Engineer: The target is the putative ribosomal protein YlxQ from Bacillota: MTPNKILSLLGMAQKAGKISGGAFQVEQSVKSKKARLVIISEDMSERSAKQYKDMCSYHKVPLVKYGDMESLGHAIGKEYRAAVAVNDAGFAESLLKLINASDNGGSRING

The starting antibody Fv, with each chain numbered sequentially, is: VH: QVQLVQSGAEVKKPGSSVKVSCKAFGGTDDIVGYSWVRQAPGQGLEWMGRISINIGKPNYAQKFQGRVTLIADKSTNTAYMELSSLRSEDTAVYYCAGYEFIDDHIAIGIWGQGTMVTVSS VL: DIQMTQSPSSLSASVGDRVTITCRASQGIGSYLAWYQQKPEKAPKSLIYAASSLQSGVPSRFSGSGSGTDFTLTISSLQPEDFATYYCQQSYSRLSTFGGGTKVEIK

Co-folded model of the target and the binder:
């Protein structure tokens, strides 16, 4: 179980101004080539998850599922967030490693 | 276009359990999970809990903790609510409702028709 | 639990009237508030989410406002089909709660 390392690192990235949270902000970050990693919640609807998968595949941005709307939101100082973009290569690399090493609760979704 | 169809009315004895089904038809791709809400005769709406489809993790109102079980079966697009240790005060119409996540808010988009559960000796 | 208090509990109004219903939360809930309409013997119908966002297919005479603890549902020109009971619901906490309801009767 590694729940606090990933969420703590997300919180640090948010404090450093390196997170875009919410559907509109994540879309803008991916399309403007700022996003280095997109994290979507595991409770996200099938339609929304497909939309992120297709967008991230097209723009060649890594996509992983992790957490839920409440935990992602709380990690970045919000009540609920289904999606976040990590706009820094260092934070993105560290988060991707942690999420891929974690048992359950997260995996890279390749389009 | 999305429709929630619930199982039929039930008459139960005190101390027994009831399991209400809620089957989703049509375009269910936007549904994140199901909320369950009951209404005793002449009373207001009472939130019982909700469950997400993909995680299957429920949230229960404190009043029902220990007596209610929520299940979401993604393969059949069916949600279930089981309420145990029934009492006469559990006589109510039980609604399922499909919720979505819109603009970072939980929003109920569709309601089932309701299931009357009568608990009597 | 977050307590939701609706007022008034009932009201009577004429077709064409502006109707205002209030909902107060026992603590701040941001904009995590929804409004529902329920007619006798029918399932609830969703009207408003996120305090002010109109659900699809809901007439524009319905509007919601407020944030934090104080919220208002307004019907700008009451129609015969609007007599019903109205409920607010907070979904700020993981344990959601409804208000007690406001019954709107048409004279």
């Amino acid at each position: 179980m590694t729940p606090n390392k990933i969420l703590s690192l997300l919180g640090m990235a948010q404090k450093a101004g390196k997170i875009s949270g919410g559907a509109f902000q994540v879309e803008q970050s991916v399309k403007s080539k700022k996003a280095r990693l997109v994290i979507i919640s595991e409770d996200m609807s099938e339609r929304s998850a497909k939309q992120y998968k297709d967008m991230c595949s097209y723009h060649k941005v890594p996509l992983v599922k992790y957490g839920d709307m409440e935990s992602l939101g709380h990690a970045i100082g919000k009540e609920y967030r289904a999606a976040v973009a990590v706009n820094d290569a260092g934070f993105a690399e560290s988060l991707l490693k942690l999420i891929n090493a974690s048992d359950n609760g997260g995996s890279r979704i390749n389009g | 276009q999305v429709q929630l169809v619930q199982s039929g009315a039930e008459v139960k004895k005190p101390g027994s359990s009831v399991k209400v089904s809620c089957k989703a038809f049509g375009g269910t791709d936007d549904i994140v999970g199901y909320s369950w809400v009951r209404q005793a005769p002449g009373q207001g709406l009472e939130w019982m809990g909700r469950i997400s489809i993909n995680i299957g993790k429920p949230n229960y109102a404190q009043k029902f903790q220990g007596r209610v079980t929520l299940i979401a079966d993604k393969s059949t697009n069916t949600a279930y609510m089981e309420l145990s240790s029934l009492r006469s005060e559990d006589t109510a119409v039980y609604y399922c409702a499909g919720y979505e996540f819109i603009d970072d808010h939980i929003a109920i988009g569709i309601w089932g028709q309701g299931t009357m559960v009568t608990v009597s000796s | 639990d977050i307590q939701m208090t609706q007022s008034p509990s009932s009201l009577s109004a004429s077709v064409g009237d502006r109707v205002t219903i209030t909902c107060r939360a026992s603590q701040g809930i941001g904009s995590y508030l929804a409004w529902y309409q329920q007619k006798p013997e029918k399932a609830p119908k969703s009207l408003i989410y996120a305090a002010s966002s109109l659900q699809s297919g809901v007439p524009s005479r319905f509007s919601g406002s407020g944030s934090g603890t104080d919220f208002t549902l307004t019907i700008s020109s009451l129609q015969p089909e609007d007599f019903a009971t109205y409920y607010c619901q907070q979904s700020y906490s993981r344990l959601s709660t409804f208000g007690g309801g406001t019954k709107v009767e048409i004279k």

Analyst: All structures and binding effects here are computed predictions, and none has been tested experimentally.

Engineer: The first candidate is light-chain Y92E. The tyrosine rests against target E79, and its backbone hydrogen-bonds to target Y80. What happens?

Analyst: Predicted binding is much weaker than for the starting design, which remains the baseline. No reliable binding arrangement emerges, but a plausible cause is repulsion between the new glutamate and target E79.

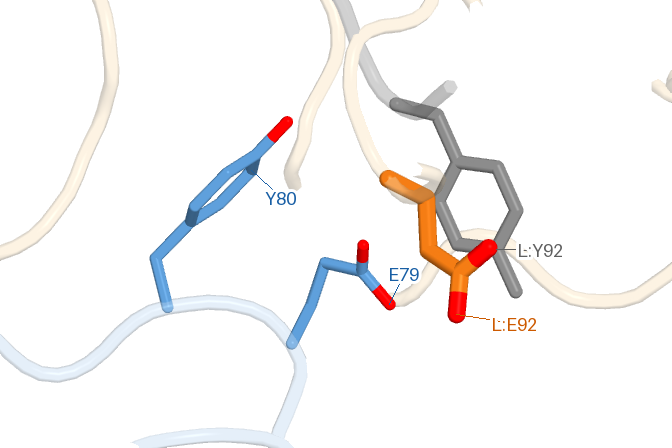
Light-chain Y92E is shown near target E79 and Y80, with the old side chain gray, the new one orange and target residues blue. Throughout, dashed lines are the polar contacts of just the one model drawn; the discussion ignores those that don't recur across predictions.

Engineer: Heavy-chain I55 lies against target E42 and D43. What does I55A do?

Analyst: It is predicted to weaken binding greatly, and the antibody's placement becomes uncertain. Alanine probably cannot fill the space that isoleucine occupies against those residues.

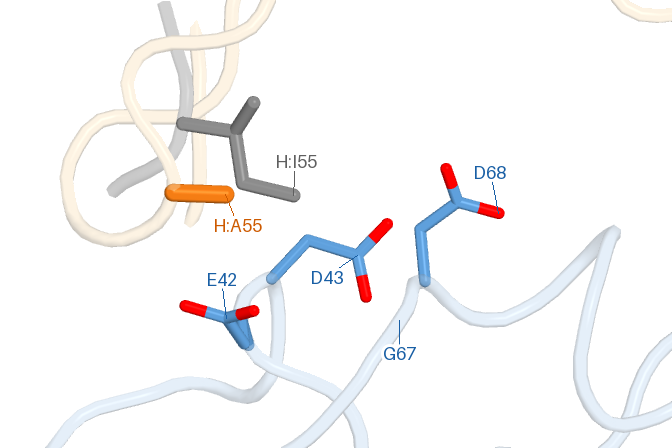
Heavy-chain I55A appears with target E42, D43, G67 and D68.

Engineer: What about light-chain Y32F and Y92W together? Both tyrosines contact target E79 and Y80.

Analyst: That candidate is far inferior by the score, with no dependable complex to inspect. Both positions stay aromatic, so the lost hydroxyl at 32 or the larger ring at 92 may matter, but their effects cannot be separated.

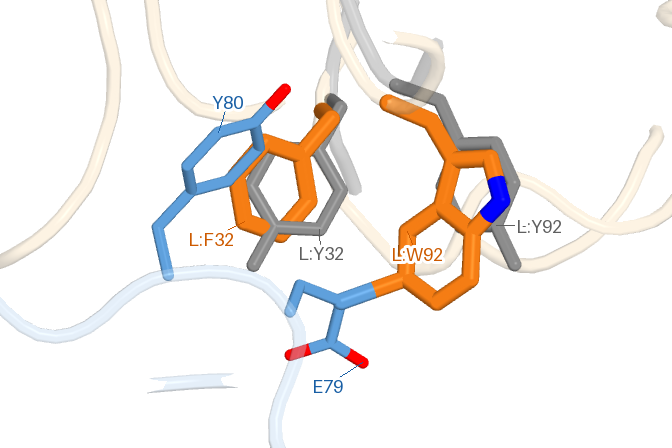
Light-chain Y32F and Y92W are drawn beside target E79 and Y80.

Engineer: Next come heavy-chain I55N and K57Y. The isoleucine meets target E42 and D43, while the lysine only grazes target D68.

Analyst: Predicted binding is much weaker, and the new contacts are unresolved. Asparagine makes a hydrophobic position polar, and tyrosine removes a positive charge near an acidic patch. Either could be costly.

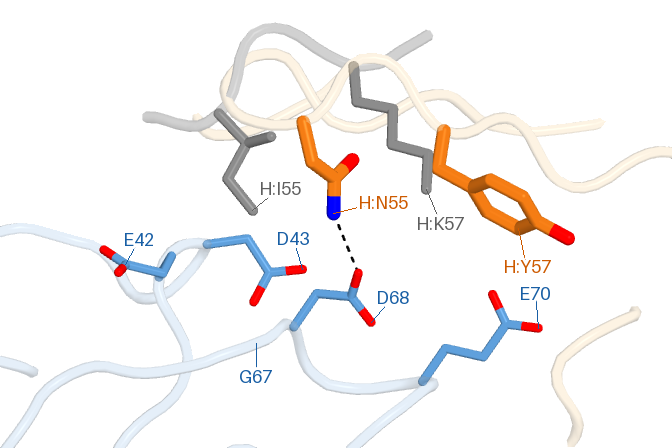
Heavy-chain I55N and K57Y are shown with target E42, D43, D68 and E70.

Engineer: Heavy-chain D104 sits against target R81 and forms a salt bridge with it. How does D104Y fare?

Analyst: By the score, it is far inferior to the baseline. No trustworthy arrangement results. Tyrosine gives up the charge pairing, and its long, rigid side chain may not fit where the short aspartate does.

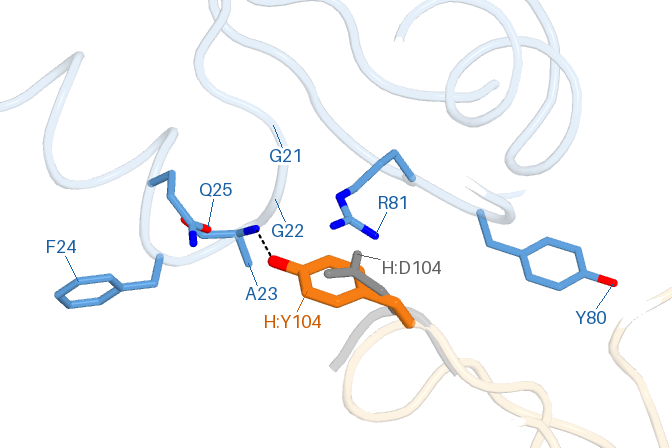
Heavy-chain D104Y appears among target G22, A23, F24, Y80 and R81.

Engineer: Back at heavy-chain I55, beside target E42 and D43, what does I55Y give?

Analyst: Predicted binding is far weaker, again without a well-defined complex. Since both alanine and tyrosine fare poorly, the site seems to need a particular size and shape.

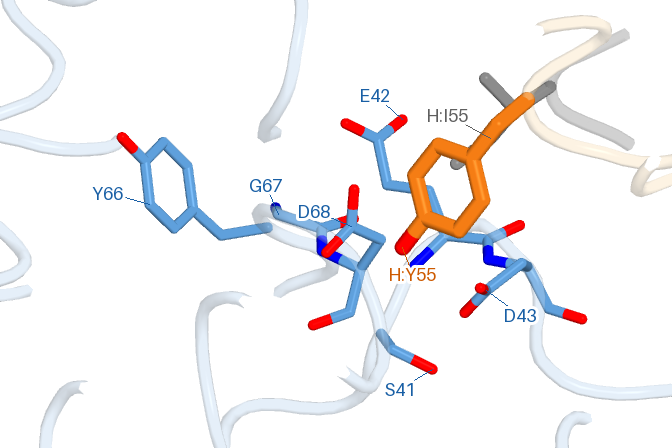
Heavy-chain I55Y is overlaid on the earlier design's pose, near target E42, D43, Y66 and D68.

Engineer: Suppose heavy-chain D104E is paired with light-chain S91N. The aspartate has its salt bridge to target R81, and the serine's backbone bonds to target Y80.

Analyst: The pair is predicted to weaken binding. Light-chain N91 keeps the backbone bond. Heavy-chain E104 touches target R81 and bonds to the backbone of target A23, but the salt bridge is gone. Heavy-chain D29 also loses its hydrogen bonds to target S45, E46 and R47. The longer side chains may shift the antibody, though neither can be blamed alone.

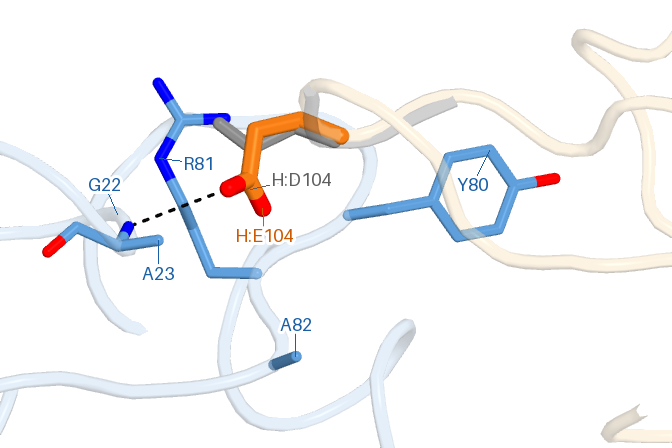
Heavy-chain D104E is drawn with target G22, A23, R81 and A82.

Engineer: Light-chain S93 only brushes target Y80. What follows from S93V?

Analyst: This candidate is inferior by the score. The valine's backbone bonds to target Y80, and light-chain R94 gains a salt bridge to target E70. However, heavy-chain F101 trades its contacts with target Y80 and R81 for D43, and heavy-chain D29 loses its bond to target E46. The rearrangement apparently costs more than it adds.

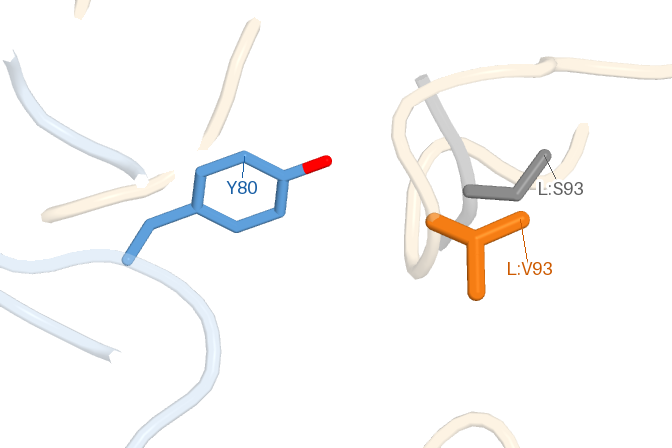
Light-chain S93V is shown next to target Y80.

Engineer: Now take heavy-chain N54V with light-chain Y32H. The asparagine hydrogen-bonds to the backbone of target M44, and the tyrosine leans on target E79 and Y80.

Analyst: Predicted binding is much weaker, and the antibody has no convincing placement. Valine's side chain cannot make that hydrogen bond, while histidine offers a smaller, more polar ring. Both may contribute.

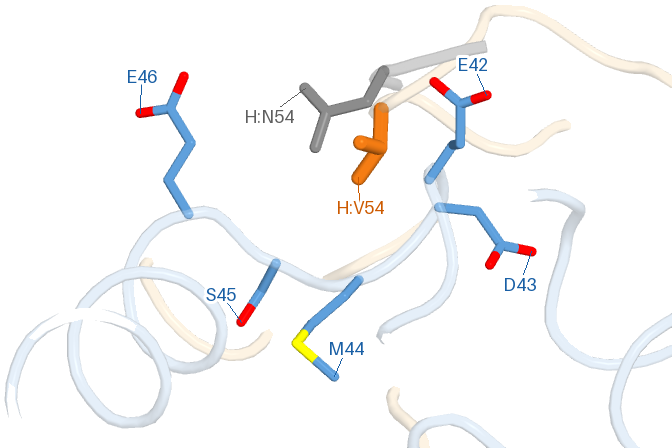
Heavy-chain N54V appears beside target D43, M44, S45 and E46.

Engineer: And heavy-chain N54V with I55V? That involves the same bond to target M44, plus the packing against target E42 and D43.

Analyst: Together they are predicted to weaken binding sharply, so the starting design is still the baseline. The contacts cannot be read reliably. The missing asparagine bond is a suspect shared with the previous candidate, but neither candidate isolates it.

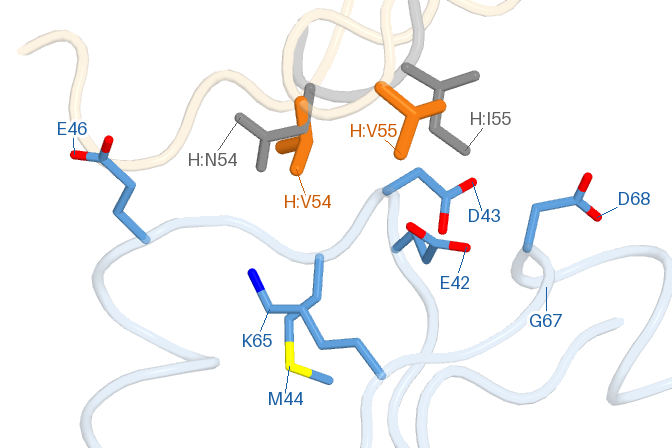
Heavy-chain N54V and I55V are drawn with target E42, D43, M44 and D68.

Engineer: Next is heavy-chain F101Q with light-chain Y92S. The phenylalanine nestles against target M69, Y80, R81 and A82, and the tyrosine contacts target E79 and Y80.

Analyst: Predicted binding is stronger, and both replacements enter the baseline. Heavy-chain Q101 lies against target M44 and M69 and hydrogen-bonds to target S45 and S48, while light-chain S92 hardly reaches the target. Heavy-chain D103 and D104 gain contacts around target G22 and A23, although heavy-chain D29 loses its backbone bonds. The new polar contacts may explain the gain, but so might the room freed at light-chain 92.

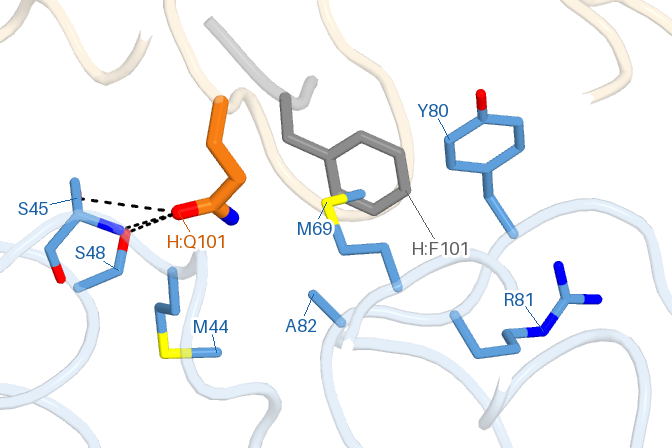
Heavy-chain F101Q is shown among target M44, S45, S48, M69 and Y80.

Engineer: In this baseline, heavy-chain H105 makes only glancing contact with target M69. What does H105R do?

Analyst: It is inferior by the score and is dropped. Arginine finds no lasting partner. Heavy-chain D29 and D30 regain contacts around target R47, while heavy-chain Q101 loses a bond to target S45. These mixed changes do not clearly explain the result.

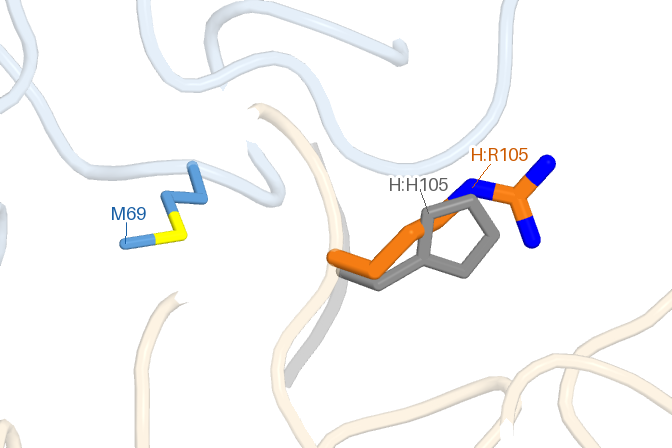
Heavy-chain H105R appears near target M69.

Engineer: Heavy-chain D104 now touches target G22 and R81 and bonds to the backbones of target A23 and A82. What about D104N?

Analyst: Predicted binding is essentially unchanged, so aspartate stays. Asparagine retains only the contact with target R81. Heavy-chain Q101 loses contacts with target M44 and S45, but heavy-chain D29 recovers its backbone bonds, which may compensate. The negative charge seems dispensable in this baseline.

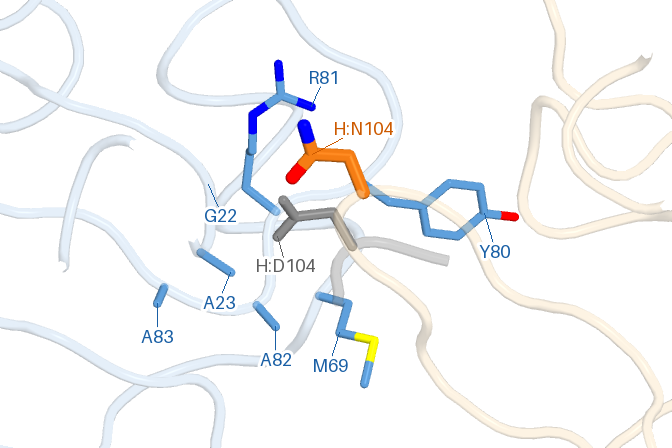
Heavy-chain D104N is drawn with target G22, A23, R81 and A82.

Engineer: Consider heavy-chain D30Q with light-chain S92T. At present the aspartate skims target R47, and the serine skims target E79 and Y80.

Analyst: This candidate is superior by the score and becomes the baseline. Glutamine lies along target R47 and hydrogen-bonds to it, while threonine settles against target E79. Heavy-chain D29 regains backbone bonds to target E46 and R47, though some contacts with target S45 and A23 disappear. Glutamine's reach and threonine's extra methyl group may each close a gap, but their shares are unknown.

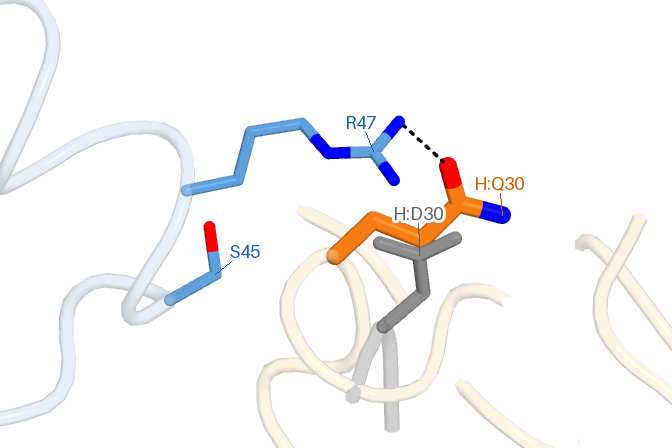
Heavy-chain D30Q is shown beside target S45 and R47.

Engineer: What about heavy-chain Q101V and I106Y? The glutamine touches target M44 and M69 and bonds to the backbone of target S45. The isoleucine rests on target M69 and Y80.

Analyst: Predicted binding is much weaker, so neither is kept. Valine contacts only target M69. Tyrosine preserves the isoleucine's contacts and adds a hydrogen bond to target D43, but heavy-chain R50 and light-chain S93 lose bonds to target Y80 and E79, respectively. Valine may be too short, or the tyrosine may displace its neighbors.

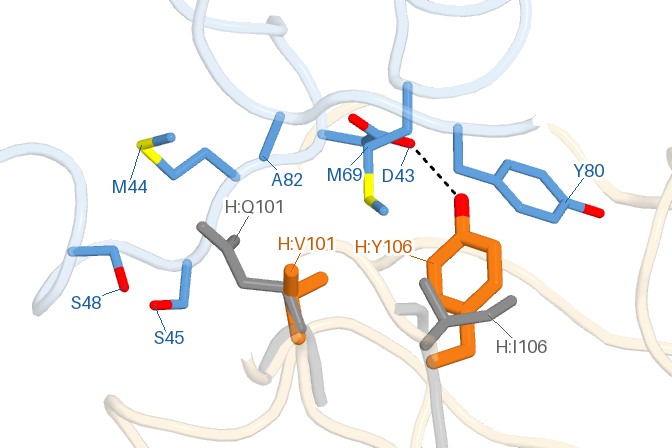
Heavy-chain Q101V and I106Y appear with target D43, M44, S45, M69 and Y80.

Engineer: Next are heavy-chain Q30Y and D104H. The glutamine bonds to target R47, while the aspartate contacts target G22 and A23 and forms a salt bridge with target R81.

Analyst: By the score, the candidate is about level with the baseline, which stays. Tyrosine lies against target R47 without the hydrogen bond, and histidine hydrogen-bonds to target R81 in place of the salt bridge. Both arginines may accept other partners, although opposing effects could also be cancelling.

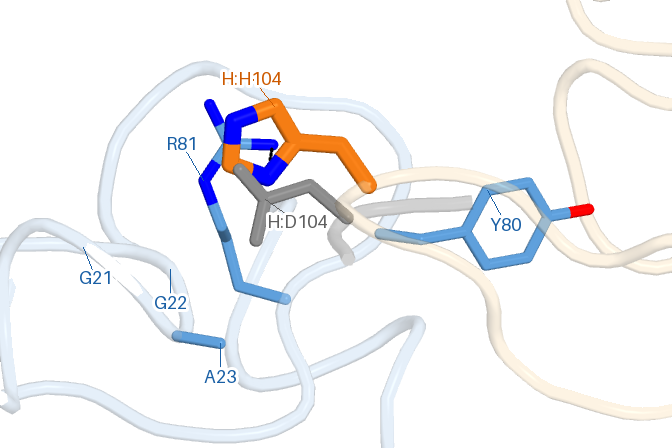
Heavy-chain D104H is drawn near target G22, A23, Y80 and R81.

Engineer: Heavy-chain Q101 still meets target M44, M69 and the backbone of S45. What does Q101L do?

Analyst: It is predicted to strengthen binding and joins the baseline. Leucine gives up the hydrogen bond and tucks against target M69, Y80 and A82. Heavy-chain I55 now reaches target D68, and light-chain R94 forms a salt bridge with that residue and touches target E70. Leucine probably suits this hydrophobic patch by reaching farther than valine with less bulk than phenylalanine, though neither comparison is isolated.

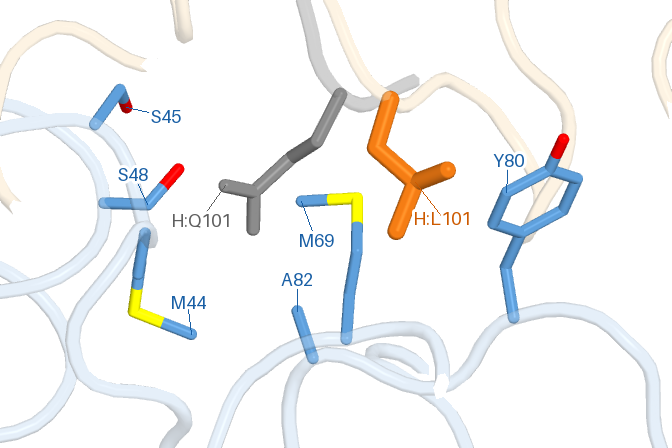
Heavy-chain Q101L is shown among target M44, S45, M69, Y80 and A82.

Engineer: Which design is best overall?

Analyst: The one carrying heavy-chain D30Q and F101L with light-chain Y92T. Its predicted binding is much stronger than the starting design's, and its interface is modelled with confidence: VH: QVQLVQSGAEVKKPGSSVKVSCKAFGGTDQIVGYSWVRQAPGQGLEWMGRISINIGKPNYAQKFQGRVTLIADKSTNTAYMELSSLRSEDTAVYYCAGYELIDDHIAIGIWGQGTMVTVSS VL: DIQMTQSPSSLSASVGDRVTITCRASQGIGSYLAWYQQKPEKAPKSLIYAASSLQSGVPSRFSGSGSGTDFTLTISSLQPEDFATYYCQQSTSRLSTFGGGTKVEIK

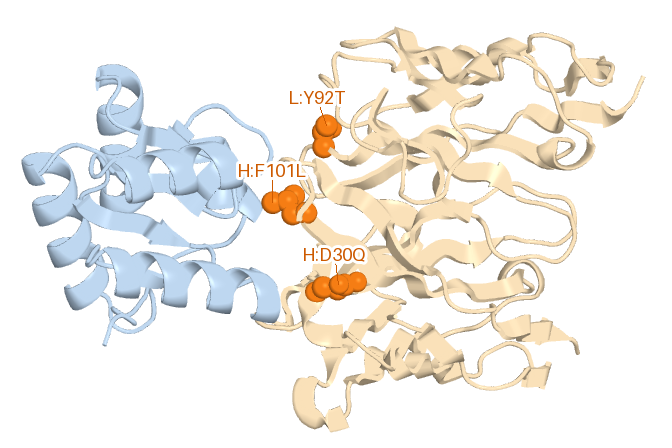
The whole final complex shows the target in pale blue, the binder in pale orange and the side chains that differ from the start as orange spheres.

Engineer: So what does this target want from a binder?

Analyst: The predictions favor a hydrophobic center with polar partners around it. At the center, leucine at heavy-chain 101 covers target M69, Y80 and A82, with heavy-chain I106 and light-chain Y32 also against target Y80. Nearby, a small, neutral threonine at light-chain 92 suits target E79.

Around that center, heavy-chain D29 and Q30 engage target R47. Heavy-chain N54 supplies an amide for the backbone of target M44, and heavy-chain 55 favors isoleucine against target E42, D43 and D68. Aspartate at heavy-chain 104 pairs with target R81, though asparagine, and histidine within a pair of replacements, appear tolerated. Positive side chains meet the acidic surface: heavy-chain K74 at target E46, and heavy-chain R50 and K57 with light-chain R94 at target D68 and E70.

The predictions argue against glutamate at light-chain 92, valine at light-chain 93, alanine or tyrosine at heavy-chain 55, tyrosine at heavy-chain 104 and arginine at heavy-chain 105. They also favor keeping heavy-chain N54 and light-chain Y32, although that evidence comes only from paired replacements.